Student: The target is a DUF302 domain-containing protein from Bacteria candidate phyla.

Target sequence: MHPTDFIYVVESKRGVREALVSVWKTAMAAGWTVVGDYDLTSLLVASGSPKEIKSIDICRPELARPFVGAEMLTALCMPCSVLIYSDNGVTKLAAMRPSVVMPKLFEKATQAVGDLAEQVDHELKDILEKAK

Starting minibinder: MEEQLKKIADRLNVLEDVGLPDEESGSSAYPSDGKIIVFVIQLASEVPKDLAEAILKKLSGGEFTIDSASPDEVKGHFELDGIPVEVSIRRV

Backbone model:
């Protein structure tokens, strides 16, 4: 399975810091909550490397609660993480696709909640497309 | 709790009134462990102390406490209708 089968990636016209702010604003405007963000560059990138990596955790609780209600372990996939990173001077935004991941990992819970995995996927994709 | 979250959200939406640039900032508020957690971020080289204090005053409607302050981040807290609110204002 290739990463493109379950990961949505978009190119951003912004720098990494500006893209982080753009995702914050876009998520909040879409009714999502930002629960945290992380500077992963300092933790994961060798000193002197030009790479930058940040992560931001976003959640829409009214869409997430039915999953947790159907199966507590679905909370391991929450909140949705958006990776914001530089790849040869180009900023990219990436997230796992709930509509692919949730049916494969939690088939019964996903079926129990109707089309919520598709709804979360569409909203997440829209956030990334608007924030880029 | 829900009423207080709405009050905080409404106040976050008007932080331009105290000088936070809307286009280069973000905010969030959510409940955790009986408290309201508030984040404010801005694209800036540092967090101006006067701006951070104005934000805290706007969010609290009155009195607040500053827990720590540095060029990168100001943390404060207050109570809203008996509910603790913790605020982090930082640059990115």
């Amino acid at each position: 399975m290739h990463p493109t089968d379950f990961i949505y990636v978009v190119e951003s016209k912004r720098g990494v810091r500006e893209a982080l702010v753009s995702v914050w604003k876009t998520a909040m405007a879409a009714g999502w909550t930002v629960v945290g963000d992380y500077d992963l560059t300092s933790l994961l990138v060798a000193s002197g490397s030009p790479k930058e990596i940040k992560s931001i955790d976003i959640c829409r609780p009214e869409l997430a609660r039915p999953f947790v209600g159907a199966e507590m372990l679905t909370a391991l996939c929450m909140p949705c993480s958006v990776l914001i990173y530089s790849d040869n001077g180009v900023t990219k935004l990436a997230a796992m696709r709930p509509s692919v991941v949730m049916p494969k990992l939690f088939e019964k819970a996903t079926q129990a909640v109707g089309d919520l995995a598709e709804q979360v996927d569409h909203e997440l994709k829209d956030i990334l497309e608007k924030a880029k | 709790m829900e009423e207080q979250l709405k009050k905080i959200a409404d106040r976050l939406n008007v932080l331009e009134d105290v000088g936070l640039p809307d286009e280069e900032s973000g905010s969030s508020a959510y409940p955790s462990d009986g408290k309201i957690i508030v984040f404010v971020i801005q694209l800036a080289s540092e967090v101006p102390k006067d701006l951070a204090e104005a934000i805290l005053k706007k969010l609290s409607g009155g009195e607040f406490t500053i827990d720590s302050a540095s060029p990168d981040e100001v943390k404060g807290h207050f109570e809203l209708d008996g509910i603790p609110v913790e605020v982090s204002i930082r640059r990115v």

Tutor: Every structure and change in binding discussed here comes from computation rather than measurement.

Student: What happens with G26F and F39R together? On the binder's first strand, G26 grazes target V21, W24 and K25; on its second, F39 rests against W24.

Tutor: It's a large predicted loss, with no reliable bound arrangement. Crowding at 26 or a buried charge at 39 could be responsible, but the pair doesn't separate them.

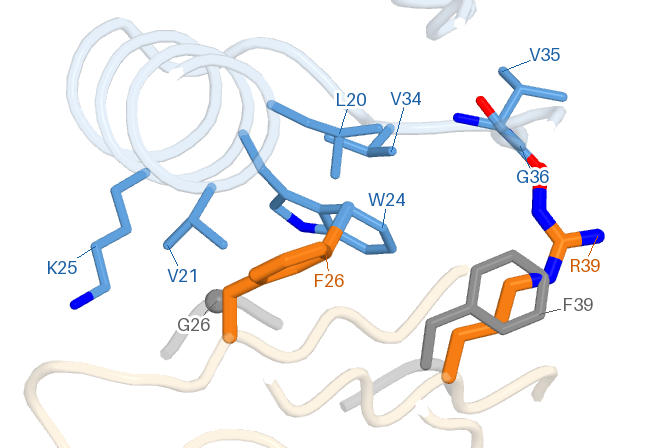
G26F and F39R near target V21, W24 and K25, with old side chains gray, new ones orange and target residues blue. Dashes in these pictures mark polar contacts in a single prediction; the description keeps to bonds found in a majority of the models.

Student: And S28N? This first-strand serine touches target W24, M28 and V34, and hydrogen-bonds to V34's backbone.

Tutor: Predicted affinity falls. Asparagine keeps those contacts and adds a hydrogen bond to target T33, while binder A44's backbone bonds to target R17. But binder Y30 loses its hold on T33 and V35, which probably outweighs the additions.

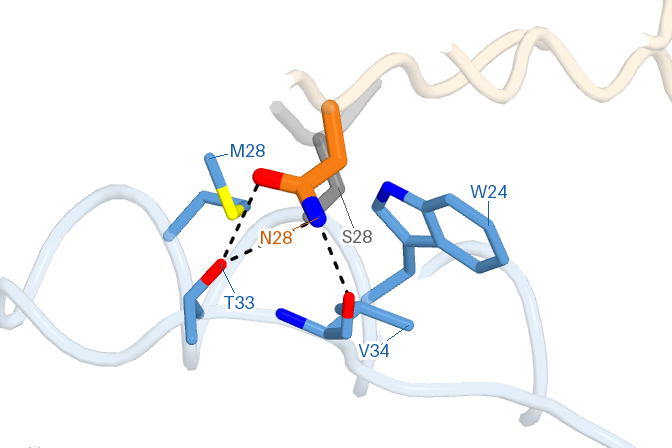
S28N beside target W24, M28, T33 and V34.

Student: The next candidate pairs G26I, at that lightly touching glycine, with R90Y. Binder R90, on the fifth strand, forms a salt bridge with target D37.

Tutor: The pair is predicted to destabilize the complex severely, leaving its geometry uncertain. Isoleucine may not fit, and tyrosine cannot form the salt bridge; this candidate alone can't apportion the damage.

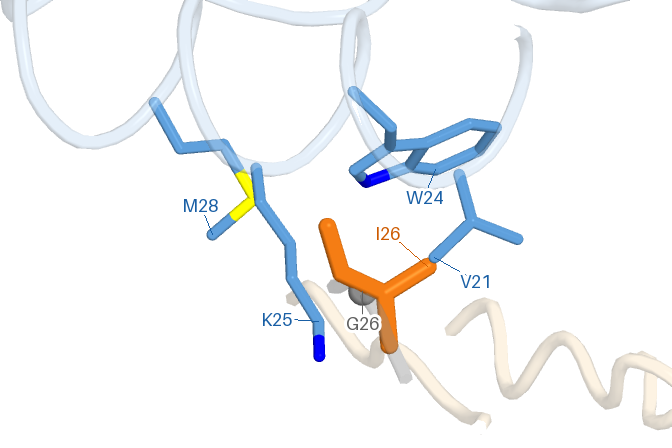
G26I near target V21, W24, K25 and M28.

Student: What about R90E alone, reversing the charge that pairs with D37?

Tutor: Predicted affinity is essentially unchanged, although glutamate now sits near a like charge. The salt bridge appears to contribute little, making G26I the likelier culprit before.

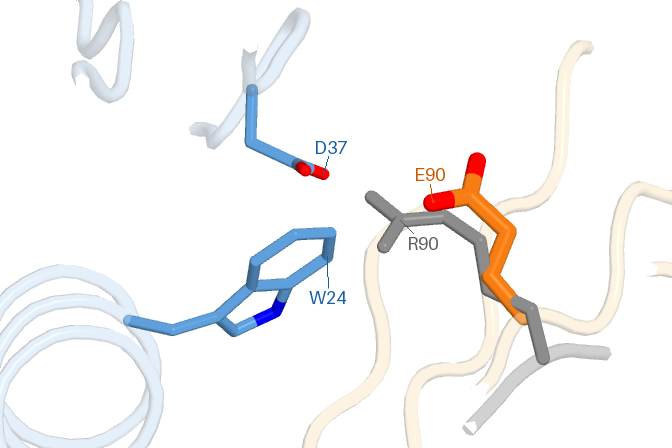
R90E with target W24 and D37.

Student: How do F39I and L43G fare? F39 meets W24, and L43, on the same binder strand, lies against R17, E18 and V21 of the target's helix.

Tutor: Predicted affinity drops sharply, and no dependable pose emerges. Glycine removes the leucine's packing surface and may loosen the strand, though isoleucine could contribute too.

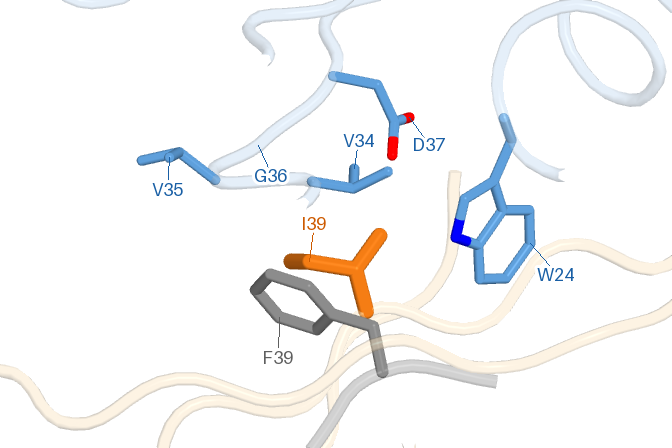
F39I near target W24, V34, V35 and D37.

Student: Suppose F39D comes alone, replacing the ring against W24 with an acid.

Tutor: That brings a predicted gain and becomes the baseline. Aspartate still touches W24, and binder N13 now reaches target M28. A smaller side chain might let the partners settle differently, but the contacts don't establish why.

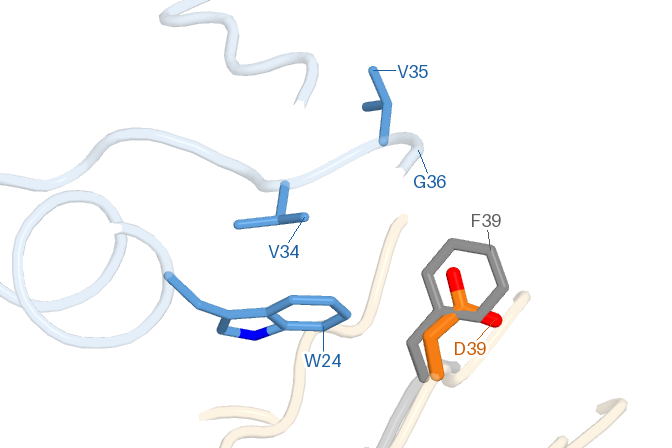
F39D beside target W24, V34 and V35.

Student: Then I41W? This second-strand isoleucine sits against target V21 and W24.

Tutor: The predicted loss is large, and the binder has no convincing placement. Tryptophan is probably too bulky for a spot that suits a compact hydrophobic side chain.

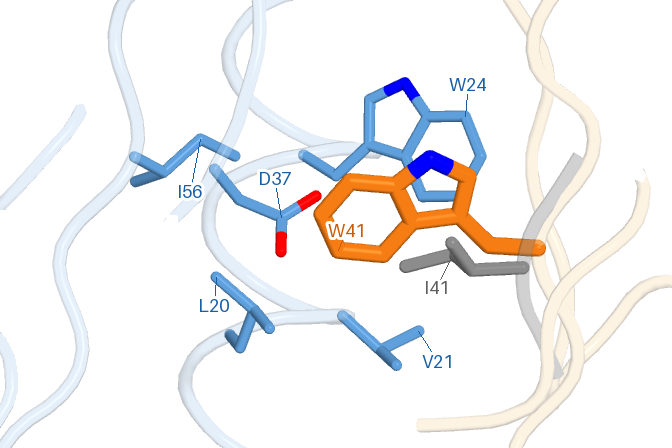
I41W among target L20, V21 and W24.

Student: What does Y30F do? The first-strand tyrosine lies against target T33 and V35 and hydrogen-bonds to V35's backbone.

Tutor: It is predicted to destabilize the complex. The ring keeps both packing partners, but the hydrogen bond disappears, as does binder N13's contact with M28. The hydroxyl likely helps anchor the binder to this target strand.

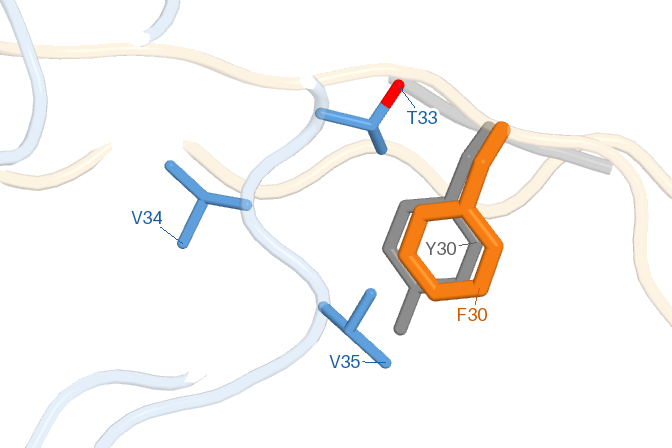
Y30F against target T33, V34 and V35.

Student: And Y30N, putting a small polar side chain at the same T33 and V35 site?

Tutor: Predicted affinity falls steeply. Asparagine hydrogen-bonds to T33 and V34's backbone, but gives up the ring's packing and the V35 bond. Binder E24 replaces D22 as the salt-bridge partner of target K25, and N13 leaves M28. Tyrosine seems to need both its ring and its hydroxyl.

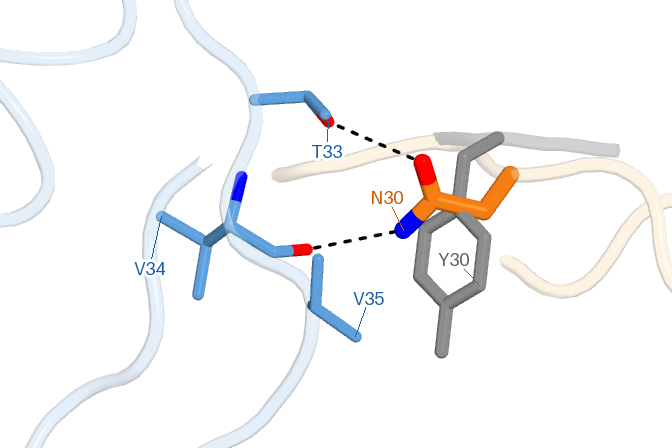
Y30N beside target T33, V34 and V35.

Student: What about E2M with V14A? Both sit in the binder's first helix, without lasting target contact.

Tutor: Together they give a predicted gain, and both enter the baseline. Neither new residue holds steady contact either, so the interface offers no explanation, and neither swap can take sole credit.

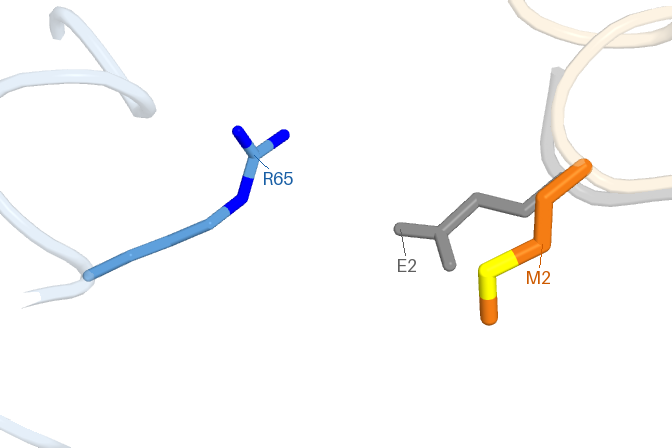
E2M with target R65.

Student: Now D39F, restoring phenylalanine where aspartate touches W24?

Tutor: A large predicted loss follows. The ring contacts W24 and V35, but binder N13 and S28 both lose target M28. In this background it may shift the binder away from that methionine.

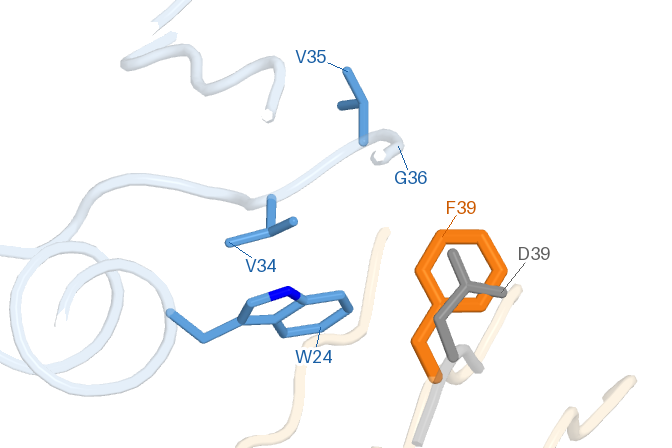
D39F near target W24, V34 and V35.

Student: How about G26A? The glycine currently just brushes target W24 and K25.

Tutor: It is predicted to stabilize the complex, so it joins the baseline. Alanine packs against W24, plausibly filling a small gap and steadying the strand. The N13 contact with M28 disappears, so that contact seems dispensable.

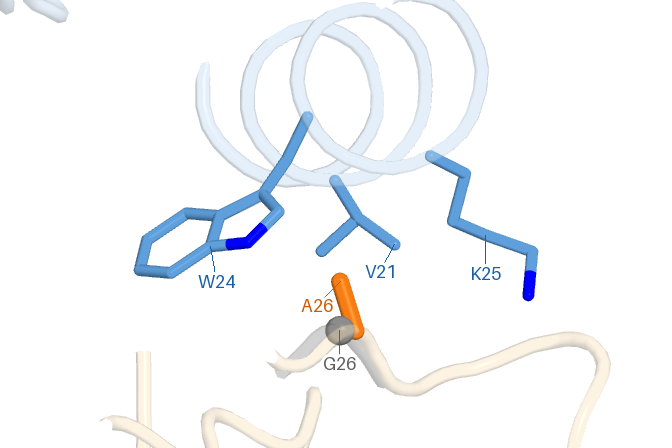
G26A beside target V21, W24 and K25.

Student: And D81E, in a binder loop with no persistent target contact?

Tutor: There's no appreciable predicted change, and the baseline stays. Glutamate keeps the charge and likewise makes no steady contact.

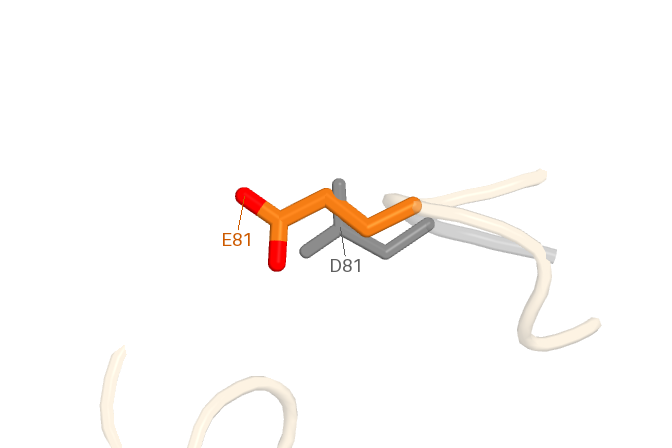
D81E, with no target residue near enough to draw.

Student: Take A26P with Y30L. A26 packs against W24, while Y30 touches V35 and bonds to its backbone.

Tutor: Predicted affinity plunges, and the pose can't be trusted. Proline lacks a backbone NH and tends to disrupt strands, while leucine has neither ring nor hydroxyl. Either could be enough.

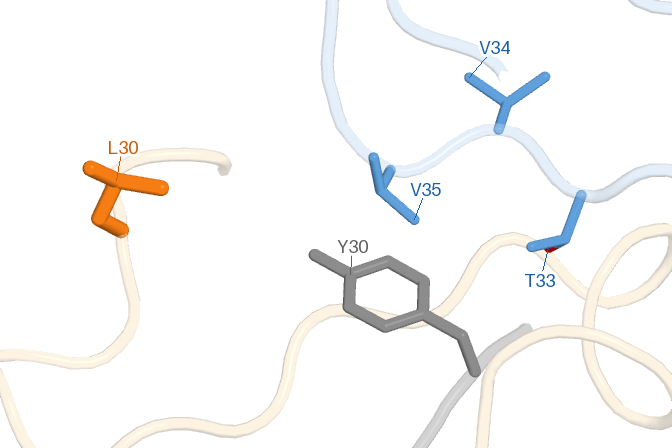
Y30L near target T33, V34 and V35, with the variant laid onto the earlier design's pose.

Student: What if M2E accompanies D39F? M2 has no steady target contact, and D39 touches W24.

Tutor: Predicted affinity holds about level, so neither is kept. E2 makes no steady contact; F39 again meets W24 and V35, this time with no losses elsewhere. Phenylalanine's cost evidently depends on context. A26 or E2 might offset it, but we can't tell which.

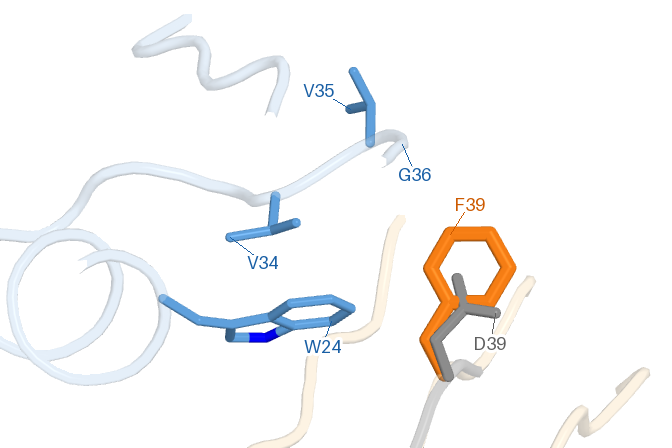
D39F alongside target W24, V34 and V35.

Student: And A26I, enlarging the side chain against W24?

Tutor: That's a large predicted loss, with no credible docking arrangement. Because this swap comes alone, it supports the idea that there's room for a methyl group but little more, consistent with the earlier candidates carrying phenylalanine or isoleucine here.

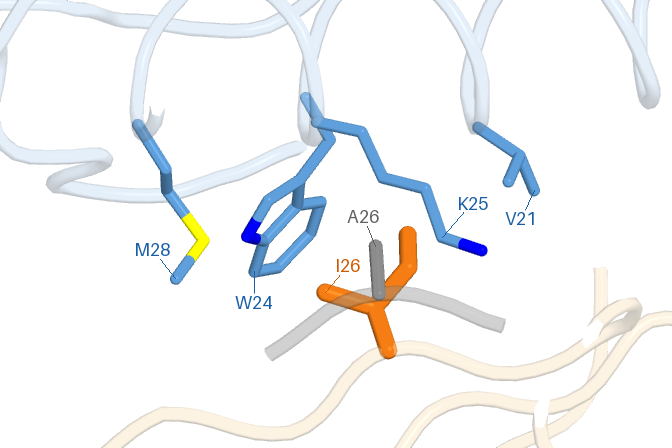
A26I near target V21, W24, K25 and M28.

Student: Which design comes out best overall?

Tutor: The one carrying E2M, V14A, G26A and F39D. It shows a large predicted gain over the start, with a confidently modelled interface.

Final sequence: MMEQLKKIADRLNALEDVGLPDEESASSAYPSDGKIIVDVIQLASEVPKDLAEAILKKLSGGEFTIDSASPDEVKGHFELDGIPVEVSIRRV

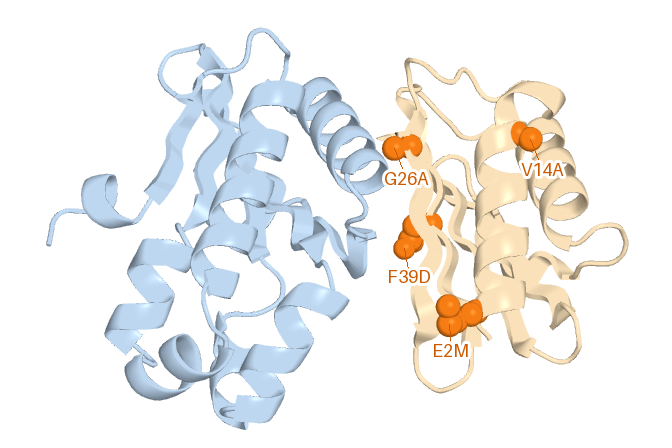
The final complex, with the target pale blue, the binder pale orange and side chains that differ from the start as orange spheres.

Student: So what does this target want from a binder?

Tutor: The predictions favor a close fit around target W24, extending to the neighboring strand. On the binder's first strand, that means alanine at 26, serine at 28 to bond with V34's backbone, and tyrosine at 30 to pack against V35 and bond with its backbone.

On the second strand, they favor compact, hydrophobic I41 against target L20, V21 and W24. L43 covers R17, E18 and V21, though it was only changed alongside another swap. Aspartate at 39 matches or beats phenylalanine, depending on context. M2 and A14 help as a pair, for unclear reasons.

Binder D22, S25 and S27 add polar contacts with target K25 and W24, and V92 touches L20, but their importance is untested. The charge at 90 seems to matter little. The predictions argue against bulk at 26 or 41, and against trading Y30's contacts for new hydrogen bonds nearby.